Interviewer: The target is an HTH marR-type domain-containing protein from Actinomycetota: MELTVLFDQLVRFETELWNAVDARLRRDFQLPLARFEPMKAIDEVPSCRVQDIAARLSITIGGTSKLVDRIESAGHCRRVANPRDRRSSLIELTPRGRRLLVEAGRAFDEELATRIGSAVTPRQLAQFTSVLERLRAHSAAVDGPGPLTAAAAGRSDIA

The starting minibinder is: NELLEFIRLMFFIRRALRNADEELREKFEEYSEKFRELIREARRSKGNPKGEKEVAKKLEEFARMLEGFMDEVMDAEDRKMARERERR

In silico complex, binder last:
């Protein structure tokens, strides 16, 4: 009974948080959160390729390539020649894309501070983070690589 | 492995549809039903190499359709955001 309530609360909070951040980024920057995340990956991964972004997002390479095309069309990144492998491209943020990432990143952090940081003490947050890390490590040990992410995708319609 | 990536792509698209027109959301429901049918077929074909090969082929076709739909959703988002910017 208590674990069922916990499950429901986790799903609802994740959805609410994601939607709130997405709404903030769309409102202030005309930037869906779904496009902000790949831009972060491009900035964080040295010599970034489409497959590196796909791994970070855990979606298909084809879907990721479509996202990159859209970000490039908006002027926020570009595909450049890969000197080590001419059959693949590196992905780099443009100066405009980097400025957008910085400004949207501040708004992202502010929304998290409001929705999480202001609601709990630093001690409570550290404890929650520690528990969540333990749960994720246990899940990985129980299943091995793979199936846990599938379960997360399908659960939002019951609550 | 590939199945998980499809599930995550479906989830990603569902989130992108938050602000989409009803027509796009209805189309996503059609893709969702097609995906569920493919999952059921995959289960029925387990242990049957011929059936497994056919389902894999259908999943490849589904992936291309889903990636094309993702473009459609992103186009609609871009048009909507452009209209809202002009109204300000």
């Amino acid at each position: 009974m208590e674990l069922t309530v916990l499950f429901d609360q986790l799903v609802r909070f994740e959805t609410e948080l994601w939607n709130a951040v997405d709404a903030r980024l769309r409102r202030d920057f005309q930037l869906p959160l779904a496009r902000f995340e790949p831009m972060k990956a491009i900035d964080e991964v040295p010599s970034c390729r489409v497959q590196d972004i796909a791994a970070r997002l855990s979606i298909t390479i084809g879907g990721t390539s479509k996202l990159v095309d859209r970000i490039e069309s908006a002027g926020h990144c570009r595909r450049v020649a890969n000197p080590r492998d001419r059959r693949s491209s590196l992905i780099e943020l443009t100066p405009r894309g980097r400025r957008l990432l910085v400004e949207a990143g501040r708004a992202f952090d502010e929304e998290l501070a409001t929705r999480i940081g202001s609601a709990v003490t630093p001690r409570q947050l550290a404890q929650f983070t520690s528990v969540l890390e333990r749960l994720r490590a246990h899940s990985a040990a129980v299943d091995g690589p793979g199936p846990l992410t599938a379960a997360a995708a399908g659960r939002s319609d019951i609550a | 492995n590939e199945l998980l990536e499809f599930i995550r792509l479906m989830f990603f698209i569902r989130r992108a549809l938050r602000n989409a027109d009803e027509e796009l959301r209805e189309k996503f429901e059609e893709y969702s039903e097609k995906f569920r049918e493919l999952i059921r077929e995959a289960r029925r074909s387990k242990g049957n190499p011929k059936g497994e090969k056919e389902v894999a082929k259908k999943l490849e076709e589904f992936a291309r359709m889903l990636e094309g739909f993702m473009d459609e959703v992103m186009d609609a988002e871009d048009r909507k955001m452009a209209r809202e910017r002009e109204r300000r």

Designer: All structures and binding outcomes here are computed, with no experiment behind them.

Interviewer: How does A63E rank against the starting design?

Designer: It is predicted to bind far more strongly and becomes the baseline. Neither alanine nor glutamate at this helix 3 position touches the target steadily. The binder shifts, bringing its Leu9 against target Gly63 while its Glu67 loses hydrogen bonds, but these contacts don't explain the gain.

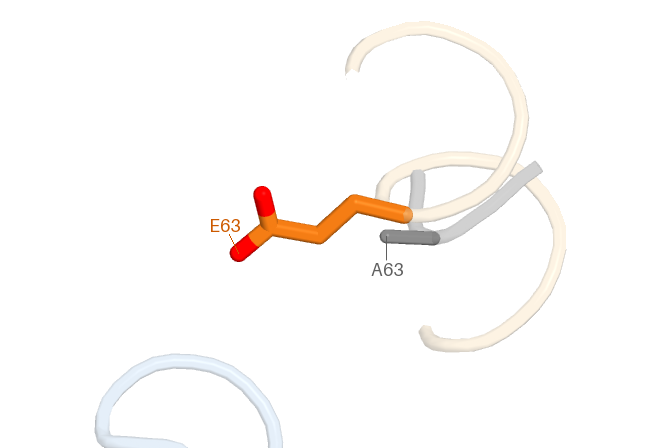
A63E, with no target residue near enough to draw; close-ups show old side chains gray, new ones orange and target residues blue. Throughout, dashed lines are the polar contacts of just the one model drawn; the text follows the consensus of the predictions, so the two can differ.

Interviewer: Would E67N with R88N be a gain or a loss?

Designer: A predicted loss. In helix 3, Glu67 lies against target Gly62 and Lys66, while the shorter, neutral asparagine reaches only Lys66. The binder's terminal residue also stops grazing target Arg27. Losing an acid beside a lysine may be the cost.

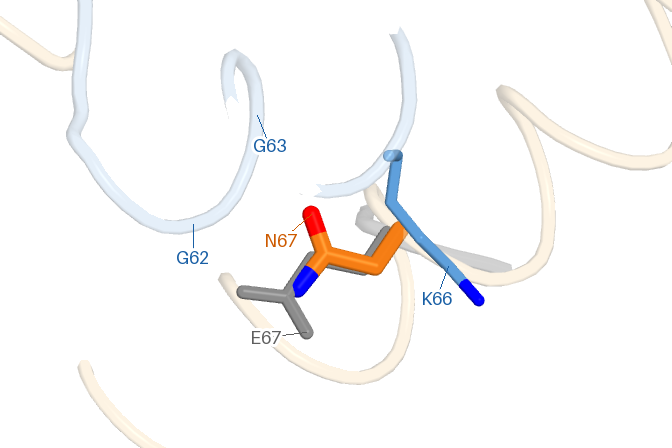
E67N with target Gly62, Gly63 and Lys66.

Interviewer: Which way does affinity move with R8N and M81L?

Designer: Upward in the prediction, so both are kept. In helix 1, Arg8 merely rests on target Ser58, whereas Asn8 also hydrogen-bonds to its backbone, plausibly helping. Leu81 keeps methionine's contacts with target Arg26, Gln30 and Pro32, and a shift brings binder Phe6 onto target Thr60.

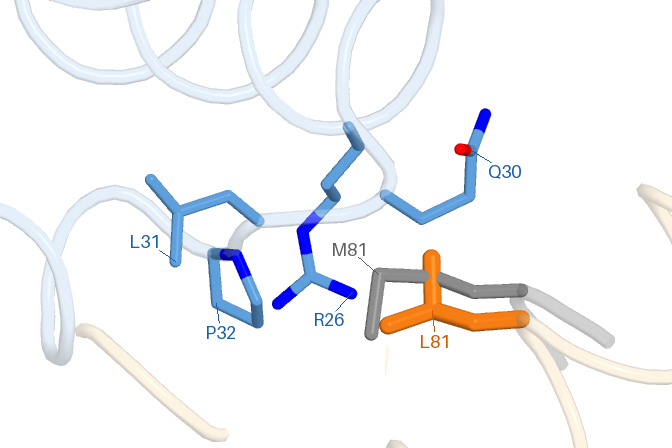
M81L with target Arg26, Gln30, Leu31 and Pro32.

Interviewer: How would binding shift with M70L and R88F?

Designer: It would likely weaken. Binder Met70, in helix 3, spans target Gly63, Lys66 and Leu67; branched leucine reaches only Gly63, suggesting that length matters. Phe88 also forfeits arginine's hydrogen bond to the backbone of target Arg27.

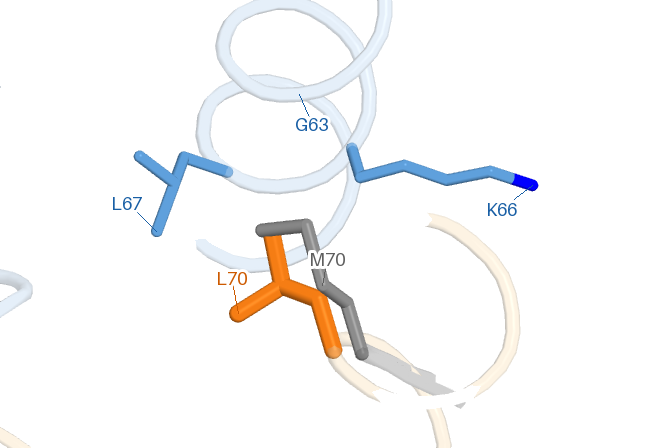
M70L with target Gly63, Lys66 and Leu67.

Interviewer: How would L3M, L9K and D75K change engagement?

Designer: Predicted engagement weakens sharply, leaving no reliable binding arrangement. Binder Leu3 has no steady contact, but Leu9 nestles against target Ile59, Thr60 and Gly63, and Asp75 pairs with target Arg70. Lysines could bury a charge at the first site and repel the arginine at the second.

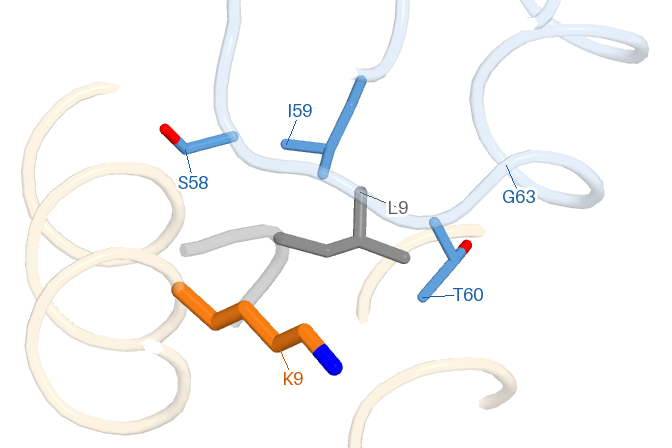
L9K with target Ser58, Ile59, Thr60 and Gly63.

Interviewer: Where do F6M, F11I and R88Y rank against the baseline?

Designer: They look equivalent in the model, so the baseline stays. Met6 only brushes target Thr60, where phenylalanine sits more fully, and position 11 remains peripheral. Tyr88 loses target Arg27. New hydrogen bonds from binder Glu67 to target Thr60 and Gly63 may compensate.

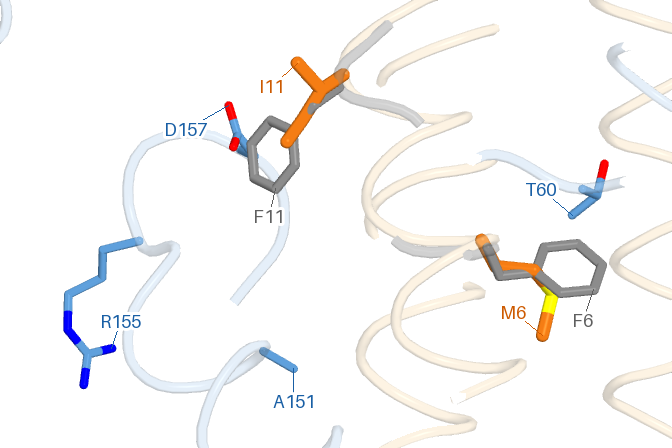
F11I and F6M with target Thr60, Ala151, Arg155 and Asp157.

Interviewer: Are E77I and R88Y a gain or a loss?

Designer: A large predicted loss. Glu77, in helix 3, forms salt bridges with target Arg26 and Arg35; isoleucine retains only the contact with target Pro32. Tyr88 again loses Arg27, but the previous variant tolerates that, so the missing acid is the likelier cause.

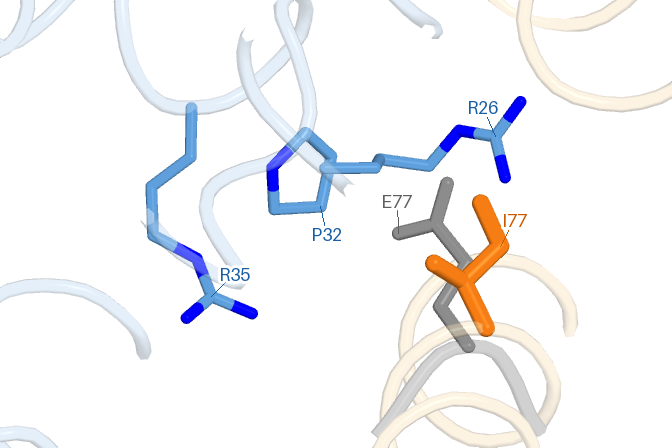
E77I with target Arg26, Pro32 and Arg35.

Interviewer: Where does affinity go with E5Q, R14E and L81M?

Designer: The modelled affinity rises, and all three carry forward. Binder position 14, previously without steady contact, gains a salt bridge to target Arg155, a possible reason. Gln5 still lies on target Ile59 and Thr60, and the restored Met81 keeps the same partners. Both directions at 81 accompany gains, so neither residue is clearly preferable.

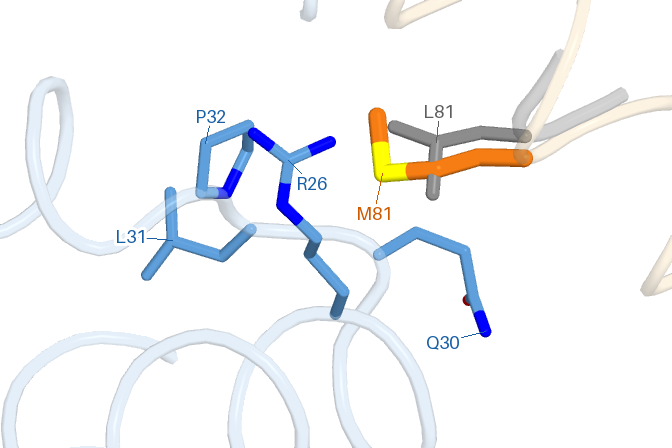
L81M with target Arg26, Gln30, Leu31 and Pro32.

Interviewer: What happens to binding with L9Q, F11L and R36N?

Designer: It would probably not shift, so none is kept. Gln9 gives up target Gly63 but hydrogen-bonds to Thr60, which binder Glu63 releases, perhaps an even trade. Leu11 loses phenylalanine's contact with target Ala152, and position 36, in helix 2, stays off the interface.

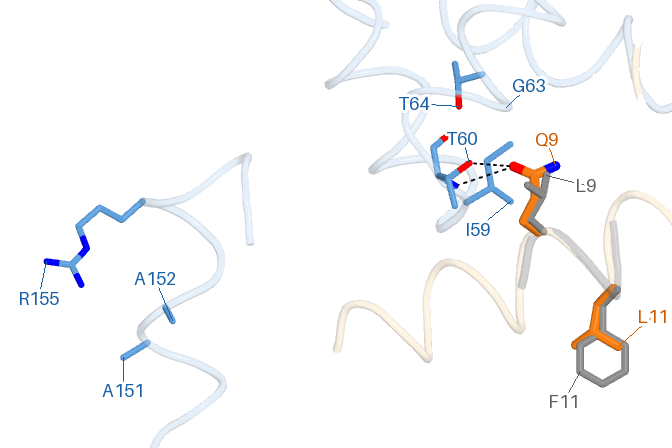
L9Q and F11L with target Ile59, Thr60, Gly63, Thr64, Ala151, Ala152 and Arg155.

Interviewer: What do E63R and E67Q do to engagement?

Designer: They weaken it greatly in the model. In this baseline, binder Glu63 hydrogen-bonds to target Thr60; arginine makes no steady contact. Gln67 loses target Lys66, and the shifted binder drops the salt bridge from its Asp71 to target Arg70. This basic surface seems to prefer acids.

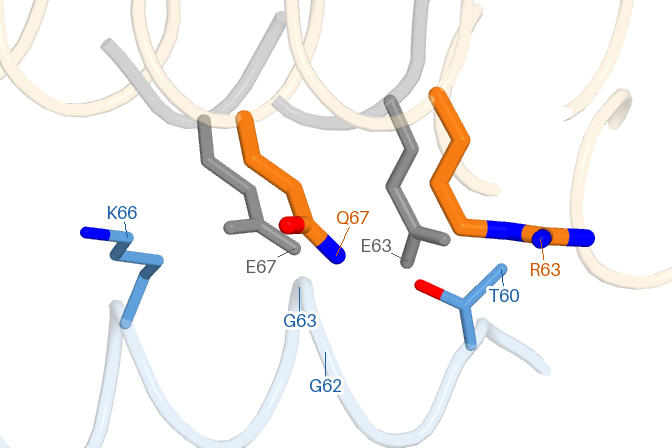
E67Q and E63R with target Thr60, Gly62, Gly63 and Lys66.

Interviewer: Which binds more strongly, the baseline or a variant with Q5R, F12L and K46E?

Designer: The variant is predicted to, and becomes the baseline. Arg5 extends glutamine's contacts to target Ser58 and hydrogen-bonds to the Ile59 backbone. Leu12 keeps target Ala34 but loses Leu67, and loop position 46 makes no steady contact. As the binder shifts, its Asn8 gains another bond to Ser58 and its Arg18 pairs with target Asp22, though close to like-charged Arg26. No single mutation can take the credit.

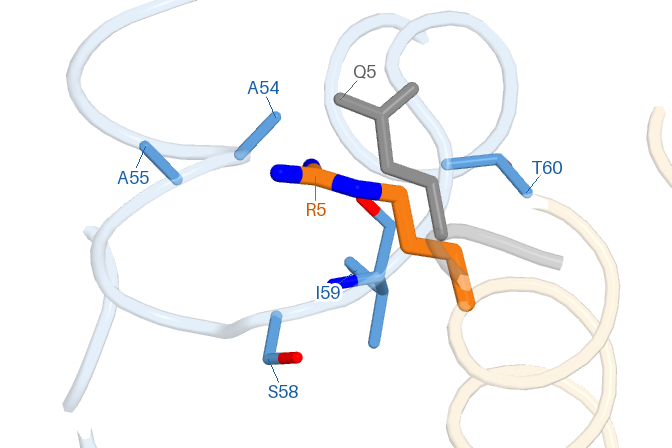
Q5R with target Ala54, Ala55, Ser58, Ile59 and Thr60.

Interviewer: Is D75S a gain or a loss?

Designer: A computed loss. Aspartate's salt bridge with target Arg70 becomes a neutral hydrogen bond from serine. With only one mutation involved, this suggests that the charge itself matters.

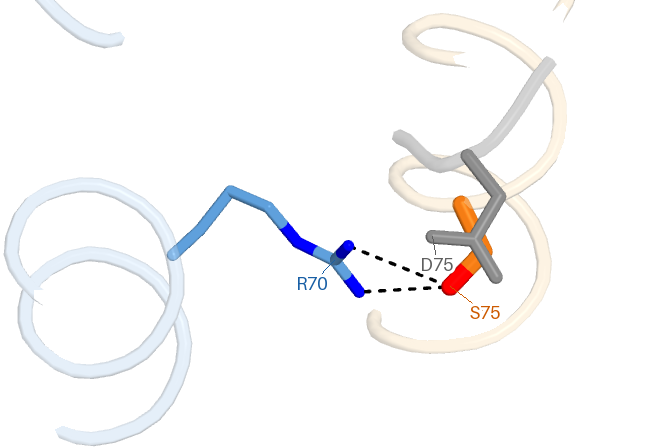
D75S with target Arg70.

Interviewer: Which direction does affinity take with F11M, L12M and R88A?

Designer: Predicted affinity stays put, as does the baseline. Met12 adds target Leu67 to its Ala34 contact, position 11 has no steady partner either way, and Ala88 loses target Arg27. Binder Arg88 again looks dispensable.

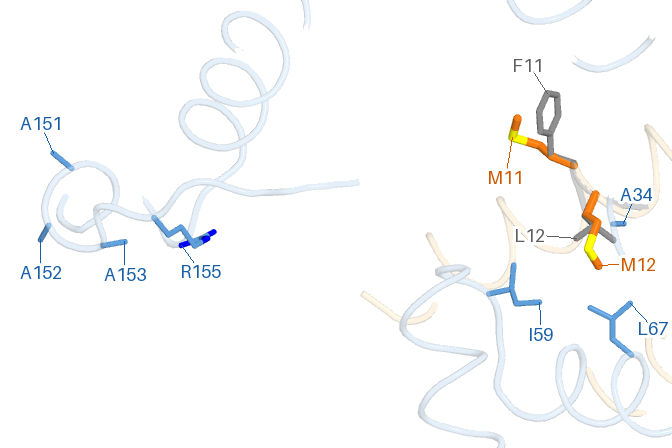
L12M and F11M with target Ala34, Ile59, Leu67, Ala151, Ala152, Ala153 and Arg155.

Interviewer: How would binding respond to M10A and M74L?

Designer: It is expected to weaken. Binder position 10 has no steady contact. In helix 3, Leu74 keeps target Lys66 and Arg70 and adds Leu67, but trades methionine's packing against Arg35 for a backbone hydrogen bond. The binder shifts, separating its Phe6 from target Thr60 and its Arg18 from target Asp22. Either mutation could be responsible.

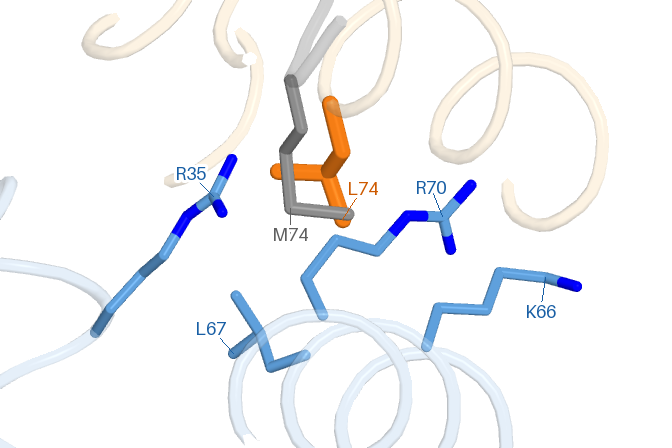
M74L with target Arg35, Lys66, Leu67 and Arg70.

Interviewer: How do R5Q and I7R affect engagement?

Designer: They leave predicted engagement about the same and are not kept. Gln5 loses target Ser58 and the Ile59 hydrogen bond while still touching Ile59 and Thr60. Binder position 7 has no steady partner before or after. Arginine's extra contacts at 5 therefore seem optional.

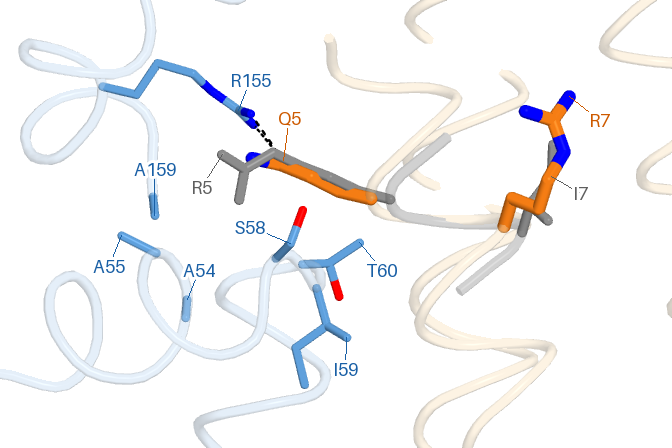
R5Q and I7R with target Ala54, Ala55, Ser58, Ile59, Thr60, Arg155 and Ala159.

Interviewer: How do L4S, N8Q and L9V compare with the baseline?

Designer: The baseline is predicted to bind far more strongly. Binder position 4 only skims target Ser58 either way. The longer Gln8 loses both of asparagine's hydrogen bonds to Ser58, and the shorter Val9 misses target Gly63. Binder Glu63 also loses its bonds to target Thr60 and Gly62. This target loop seems sensitive to side-chain length.

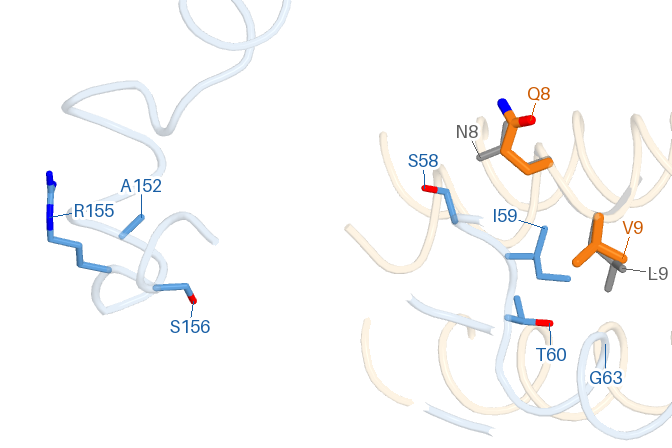
L9V and N8Q with target Ser58, Ile59, Thr60, Gly63, Ala152, Arg155 and Ser156.

Interviewer: Would E2R and F6Y be a gain or a loss?

Designer: A loss in the model. Arg2 gives up glutamate's faint contact with target Thr60, while Tyr6 still rests there. The binder shifts, costing hydrogen bonds from its Asn8 to target Ser58 and its Glu63 to Thr60. The added hydroxyl or the reversed charge may disturb the fit.

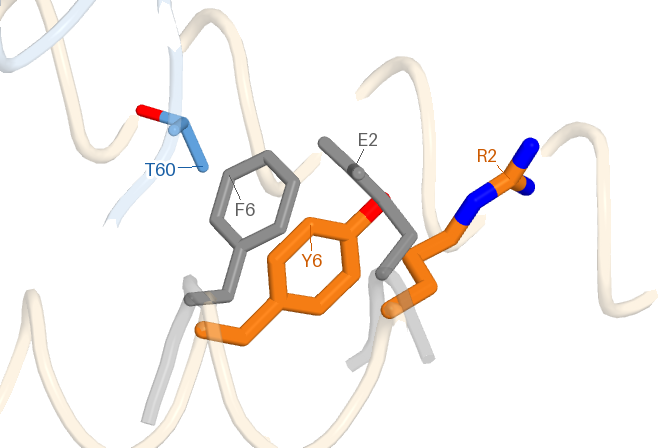
E2R and F6Y with target Thr60.

Interviewer: Which design is best overall?

Designer: The one carrying E5R, N8 from R8N, F12L, R14E, K46E and A63E, confidently modelled and predicted to bind far better than the start: NELLRFINLMFLIERALRNADEELREKFEEYSEKFRELIREARRSEGNPKGEKEVAKKLEEFERMLEGFMDEVMDAEDRKMARERERR

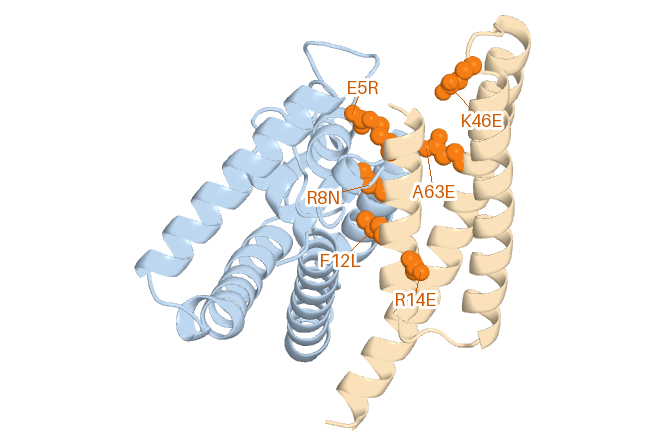
The final complex, with the target pale blue, the binder pale orange and side chains differing from the start as orange spheres.

Interviewer: What does this target want from a binder?

Designer: The predictions favor an acidic helix 3: Glu63 by target Thr60, Glu67 by Lys66, and Asp71, Asp75, Glu77 and Asp78 facing the basic patch of Arg26, Arg35, Lys66 and Arg70. Flexible methionines suit binder positions 70 and 74, while 81 takes methionine or leucine.

Against the target's Ser58 to Thr60 loop, they favor arginine or glutamine at binder position 5, phenylalanine or methionine at 6, asparagine at 8, and leucine or glutamine at 9. Position 12 takes a hydrophobic side chain against target Ala34, and binder Arg15 and Arg18 pair with target Glu14 and Asp22. Binder positions 11 and 88 appear forgiving.

The predictions disfavor neutralizing or reversing the helix 3 acids, and, less certainly because these mutations come in groups, lysine or valine at 9, glutamine at 8, tyrosine at 6 and leucine at 70 or 74.